Designing a minibinder for flavodoxin

The target is a flavodoxin from Roseobacteraceae.

Target sequence: MRPVILAYSFTGNNRLLAETLASKLGCPLVDVVPRAKRWPISIAIDLMLRRFPRIRPVDLPGHDHLLVIAPLWNRWIAHPMRAALRALGAEIGPYSFISLSGGVRPGQIEFVDEQLEQLTGQPPRNHWALYVEKLVPEDIRGTPKVSAYKVSPHELERYPEIGEIVGWAQAQP

Starting binder: QELTEEEKEFLKETKAEYDEYANSGDFSDDSDDDFDPTDPELLQRFLRFMLDMYRSGDLKYFI

This is the structural model for those sequences.
């Protein structure tokens, strides 16, 4: 398998996730790059207006599987990644979706899969959802502080999904 | 329902950030749409949206 990672990160947690997986898989990492500075308030405006932010063109090296990594904002795939997925459309080919987000929400997996199918015309081959709230101290779990929590490399390695993703990719012919 | 003092402070801070972003030029560069961030109706719509999210508890899942 010759994977490529396409990633977007706002606070850096998904960047760390993407860099970790790229290192373990020995594969290229391509960033989704918004054209303008992203503000915390712009996320809320995007949610209200359902905007597709302007992004720099996505140019992917040769691959047979795409690993898409992005945060979720109130159940929505981060809007810069939605813009990238729309631009790829049906030409995305086989892909998997991976997210590191604040916490579990009812129906979120299904809603994200629906968004992915609407944007690309096909379901992901795999969907791994990682949650910051599963790492944080109990006193901040379920509070707004989860949104600001910075995952360390040591904490990231504790997610069982890391081994599952790497194991799946390495087992492919 | 009436605004609490905490909600008033939240909206004041939210409006200040909105105005800073709107005046930066990043709003228009961020998207292909025609929304005018100085339009008072857009600001009022945004503040109601944020207040609804604040009251519902949705802000804890915002990012």
């Amino acid at each position: 398998m010759r994977p490529v990672i396409l990633a977007y990160s706002f606070t850096g947690n998904n960047r760390l996730l993407a860099e970790t997986l790229a290192s373990k898989l020995g594969c290229p990492l391509v960033d989704v790059v918004p054209r303008a500075k992203r503000w915390p308030i712009s996320i809320a405006i995007d949610l209200m207006l359902r905007r597709f932010p302007r992004i720099r063109p996505v140019d992917l090296p040769g691959h047979d599987h795409l690993l898409v990594i992005a945060p979720l904002w109130n159940r929505w795939i981060a809007h810069p990644m939605r813009a990238a997925l729309r631009a790829l459309g049906a030409e995305i080919g086989p892909y998997s979706f991976i997210s590191l987000s604040g916490g579990v929400r009812p129906g979120q997996i299904e809603f994200v899969d629906e968004q992915l199918e609407q944007l690309t015309g096909q379901p992901p081959r795999n969907h791994w959802a990682l949650y910051v709230e599963k790492l944080v101290p109990e006193d901040i779990r379920g509070t707004p502080k989860v949104s600001a929590y910075k995952v360390s490399p040591h904490e990231l390695e504790r997610y069982p999904e890391i081994g599952e993703i790497v194991g799946w990719a390495q087992a492919q012919p | 329902q009436e605004l609490t003092e905490e909600e008033k402070e939240f909206l004041k801070e939210t409006k200040a950030e909105y105005d800073e972003y709107a005046n930066s030029g990043d709003f228009s560069d961020d998207s292909d749409d025609d929304f005018d961030p100085t339009d008072p109706e857009l600001l009022q719509r945004f503040l109601r949206f944020m207040l609804d999210m604040y009251r519902s508890g949705d802000l804890k899942y915002f990012i």

All structures and effects on binding described here come from a computer model's assessment of the interface, not from measurement.

Q: What do E17D, D30V, L42F and F49Y do to the starting binder, the first parent sequence? E17 hydrogen-bonds to the backbone of target I41, D30 forms salt bridges with R38 and R51, L42 grazes M48 and L49, and F49 rests on L47 and M48.

A: Predicted affinity decreases, so the parent sequence stays. F42 gains hydrophobic contact and Y49 keeps its partners, but D17 loses the hydrogen bond and V30 rests on target S42. Losing the charge pairing is a plausible cost.

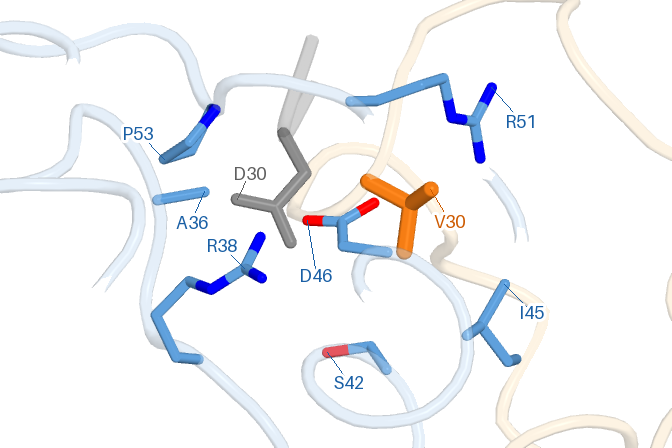
D30V near target R38, S42 and R51, with the old side chain gray, the new one orange and target residues blue. Throughout, dashed lines are the polar contacts of just the one model drawn; some don't hold up in repeat predictions, and the text doesn't count them.

Q: What about just E17Q and D30L, at the binder positions facing target I41 and the two arginines?

A: This variant is also predicted to bind worse and is dropped. Q17 hardly reaches I41, and L30 lies against target S42 and I45. Nonpolar contact apparently cannot make up for the lost polar bonds.

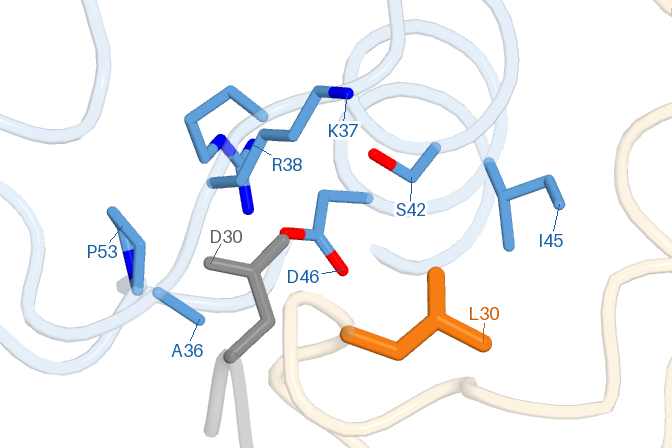
D30L near target R38, S42 and I45.

Q: What if D30F and D33H change the binder's central loop, where D30 pairs with the arginines and D33 brushes target R51?

A: Predicted affinity decreases, and neither is kept. F30 contacts target S42, I45 and D46, while H33 has no lasting partner. Binder D29 picks up the R38 salt bridge, but E17 leaves I41, so the damage may extend beyond the loop.

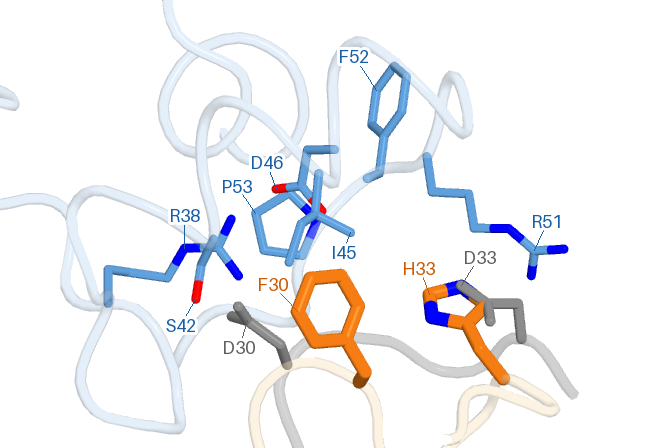
D30F and D33H near target R38, D46 and R51.

Q: How do E20V, Y21R, D26M and F46V fare? Binder E20, Y21 and D26 surround target W39, Y21 also reaches I41, S42, I45 and R51, and F46 covers I41, A44, I45 and M48.

A: The variant is predicted to bind worse and is discarded. V20 and M26 lose contact, R21 retains only W39, and the smaller V46 misses A44. Thinner coverage of the exposed tryptophan and the helix following it probably contributes.

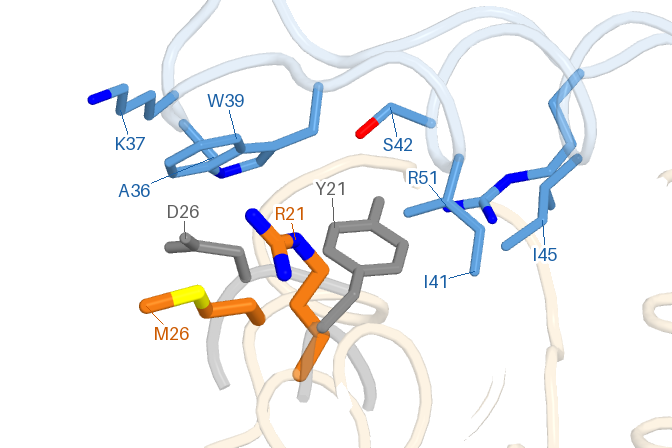
Y21R and D26M near target W39, I41 and I45.

Q: Do D19R, N23Y, F27Y and T38N matter? Of these binder residues, only F27 touches the target, at I45 and, through its backbone, R51.

A: Predicted affinity is essentially unchanged, and the parent sequence stands. None of the new residues makes steady contact. Binder F35 now meets target I45, perhaps standing in for F27.

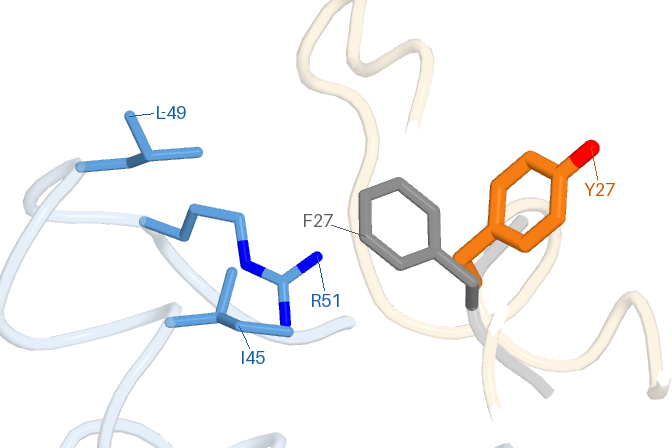
F27Y near target I45, L49 and R51.

Q: What happens with E17D and I63L? Binder E17 bonds to target I41, and the terminal I63 leans on S147.

A: Predicted affinity holds about level, so neither is adopted. D17 touches I41 without the hydrogen bond, while L63 reaches a hydrophobic patch of target F10, I43 and W73. Either the effects offset each other or both are small.

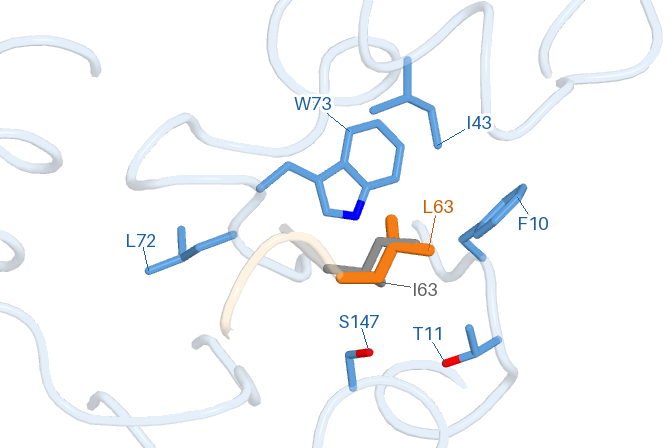
I63L near target F10, I43 and W73.

Q: And Y21S with K60E? Binder Y21 spans target W39, I41, S42 and I45, whereas K60 only skims G142, T143, P144 and S147.

A: A decrease in predicted affinity rules this pair out. The binder shifts position, and E60 makes a backbone hydrogen bond with target S147. S21 scarcely meets W39 or I41, and binder E20 and S24 also leave W39, suggesting that the large ring helps seat the first helix.

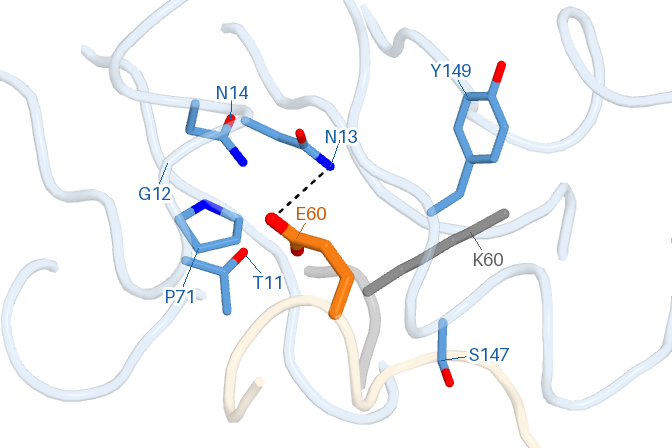
K60E near target S147 and Y149, with the old binder overlaid on the new pose.

Q: What follows from S31V and F62I? Binder S31 touches target R51 and bonds through its backbone to R54, while F62 covers I43, A44 and L47.

A: Predicted binding is much the same, leaving the parent sequence in place. V31 keeps only R51 and I62 only L47. An aromatic ring seems dispensable at binder position 62.

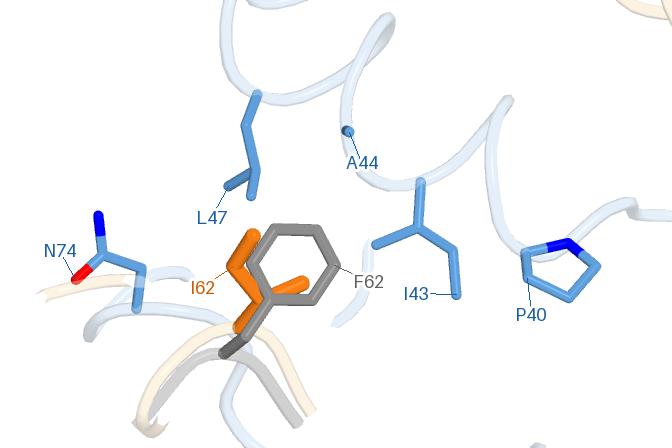
F62I near target I43, A44 and L47.

Q: How does the binder respond to D19R, L42F, F62L and I63F? D19 has no target partner, L42 grazes M48 and L49, F62 covers I43, A44 and L47, and I63 touches S147.

A: Predicted affinity increases, and all four enter the parent sequence. R19 and F42 make no steady contact, L62 keeps target L47, and F63 settles against F10, P40, I43 and W73. A ring may fill that patch better than the leucine tried earlier, though its effect is not isolated.

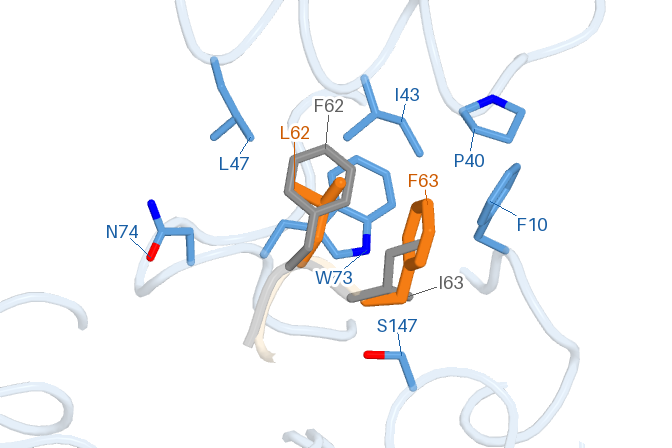
I63F and F62L near target F10, P40, I43, L47 and W73.

Q: What do S31Y and K60T do? Binder S31 touches target R51, and K60 now hydrogen-bonds to G142 and S147.

A: There is no appreciable change in predicted affinity, and neither is retained. Y31 adds contact with target I45 and a hydrogen bond to D46, and T60 touches T143 while keeping the S147 bond. Binder D30 loses its backbone bond to R54, so gains and losses may balance.

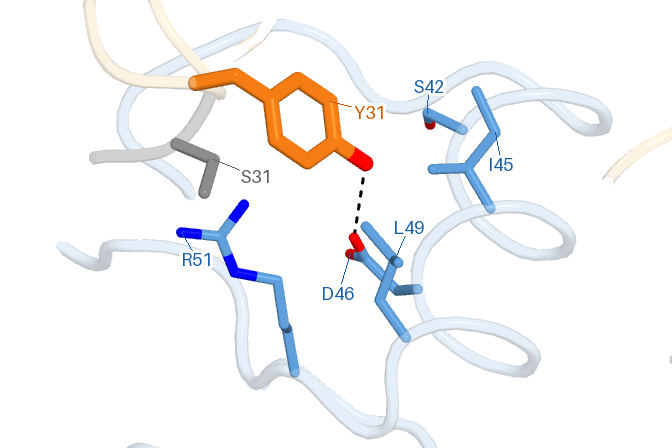
S31Y near target I45, D46 and R51, with the old binder overlaid on the new pose.

Q: What about F27Y and P37V, at binder loop positions that currently lack steady target contact?

A: This variant is predicted to bind better and becomes the parent sequence. Y27 still has no partner and V37 only brushes target I45, but binder F35 now meets I45 and R51. Direct contacts explain little; removing proline may let the loop settle differently.

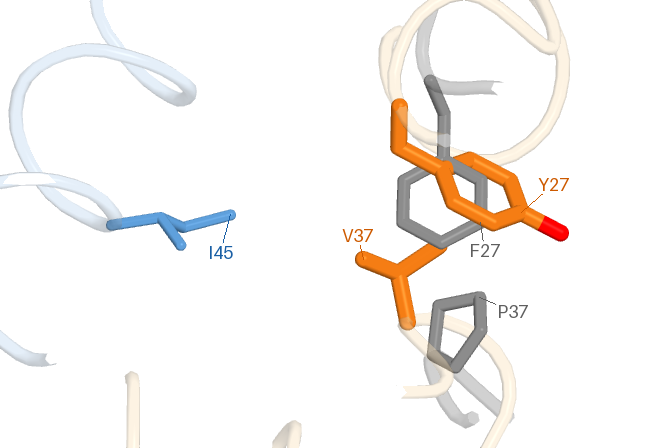
F27Y and P37V near target I45.

Q: How do E20R, D33E, D58E and Y61F turn out? Binder E20 rests on target W39, D33 brushes R51, D58 forms a salt bridge with R105, and Y61 lies on R105 while its backbone bonds to N74.

A: Predicted affinity decreases, and the variant is set aside. R20 and F61 preserve the old contacts, and E33 has none. E58 keeps its charge but loses the salt bridge, hinting that aspartate's shorter reach suits target R105.

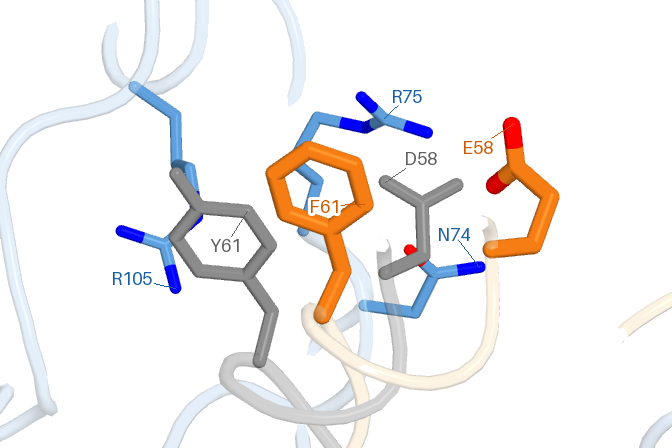
Y61F and D58E near target N74 and R105.

Q: What comes of S28K and D29G? Binder S28 has no steady partner, and D29 lightly touches target R35, A36 and R54.

A: Predicted affinity increases, and both join the parent sequence. K28 just reaches target A36 and G29 grazes R54, while binder D26 gains contact with W39 and S31 bonds to the backbone of F52. The benefit may be indirect, with glycine permitting a better loop shape.

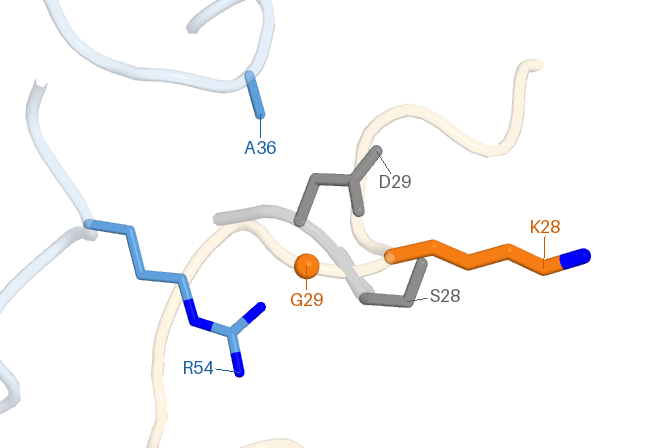
D29G and S28K near target A36 and R54.

Q: What is the effect of T14I, E17Q, D30A and F35V? Binder T14 skims target I41, E17 bonds to it, D30 pairs with R38 and R51 despite lying near acidic D46, and F35 rests on I45.

A: The variant is predicted to bind worse and is not kept. I14 still only skims I41, Q17 loses the hydrogen bond, V35 makes glancing contacts, and A30 retains only a backbone bond to target R54. Any relief from repulsion by D46 seems outweighed by these losses.

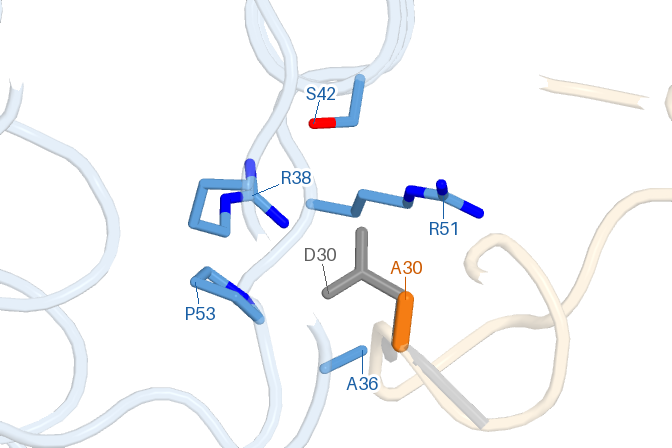
D30A near target R38, S42 and R51.

Q: What if E17Q and D30A come with D58A and K60P instead? Binder D58 touches target N74 and pairs with R105, and K60 rests on P144.

A: Again predicted affinity decreases, and the parent sequence remains. P60 fits against target G142, T143 and P144, but the alanines give up the salt bridges to R38, R51 and R105, which probably matter more.

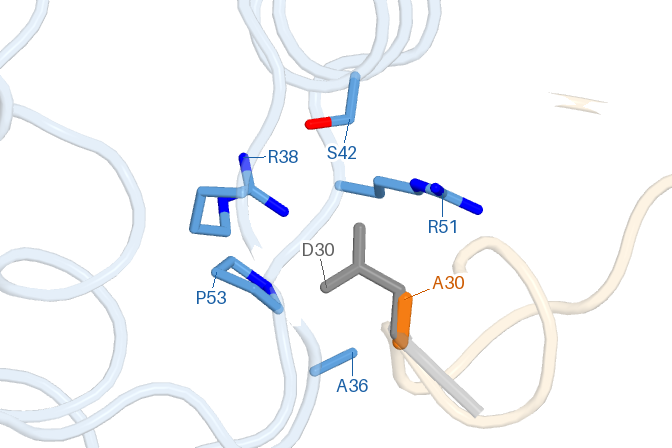
D30A near target A36, R38 and R51.

Q: How do Y21F and F49L compare with the parent sequence? Binder Y21 contacts target W39, I41 and I45, and F49 covers L47 and M48.

A: They are predicted to bind worse and are dropped. F21 keeps the same partners, whereas L49 holds only M48 and binder M50 leaves target A44. Reduced hydrophobic coverage is the likelier cause, though tyrosine's hydroxyl could matter too.

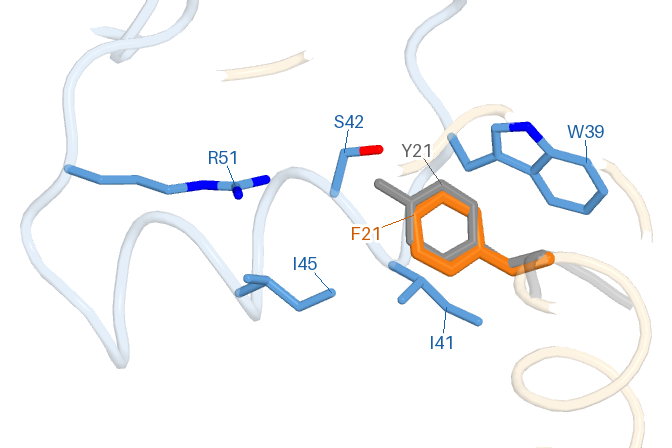
Y21F near target W39, I41 and I45.

Q: What if F49L, at the binder position covering target L47 and M48, is paired with G29S, where glycine grazes R54?

A: Predicted affinity decreases sharply, and the pair is rejected. L49 again misses L47, S29 barely meets A36 and R54, and binder D26 and D30 lose packing against target A36, K37 and R38. The steeper drop suggests that serine disturbs the loop shape glycine allows.

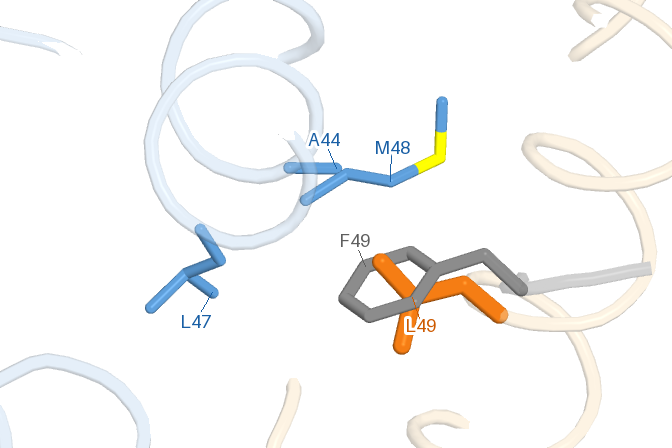
F49L near target A44, L47 and M48.

Q: What do D26K and L62A do? Binder D26 touches target K37 and hydrogen-bonds to W39, while the backbone of L62 bonds to S147.

A: This variant is predicted to bind far worse, so the parent sequence stays. K26 touches W39 without the hydrogen bond, and A62 loses S147 and only brushes L72, W73 and N74. Lysine may be repelled by target K37 and R38, and alanine may be too small to position the tail.

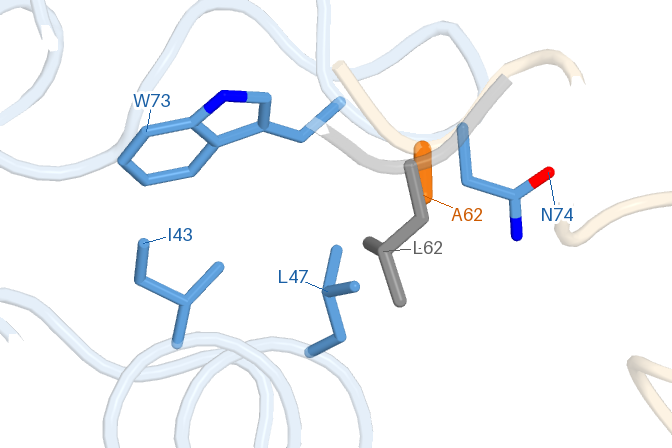
L62A near target I43, L47, W73 and N74.

The best design carries D19R, F27Y, S28K, D29G, P37V, L42F, F62L and I63F. It is predicted to bind far better than the starting binder, with a confidently modelled interface.

Final binder: QELTEEEKEFLKETKAEYREYANSGDYKGDSDDDFDVTDPEFLQRFLRFMLDMYRSGDLKYLF

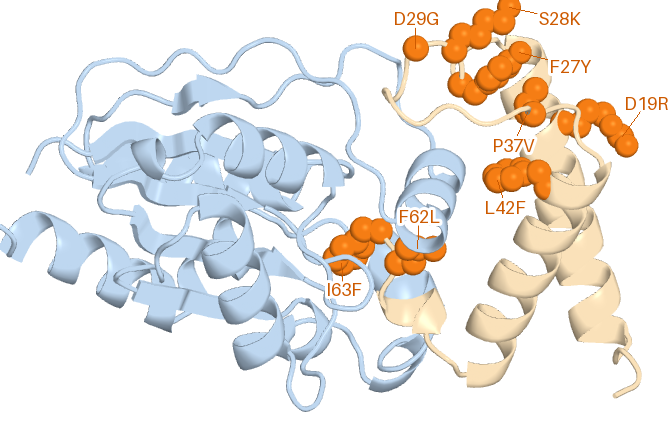
The final complex, with the target pale blue, the binder pale orange and side chains differing from the start as orange spheres.

The predictions favor large rings over the target's exposed hydrophobic stretch: binder Y21 on W39, I41 and I45, with F35, F42, F46 and F49 along the helix from I41 to L49. Around these they favor acidic residues, with binder E17 at the backbone of target I41, D26 at W39, D30 at R38 and R51, D32 at R54 and D58 at R105.

Glycine at binder position 29 and valine at 37 accompany predicted gains, perhaps through loop shape. The favored tail has L62 and F63, although F63 ends up on target S147, so its fit against F10 and W73 is uncertain. Since replacements came in groups, individual credit remains an inference. The predictions argue against nonpolar residues at binder position 30, lysine at 26, alanine at 62, and smaller side chains at 21 or 49.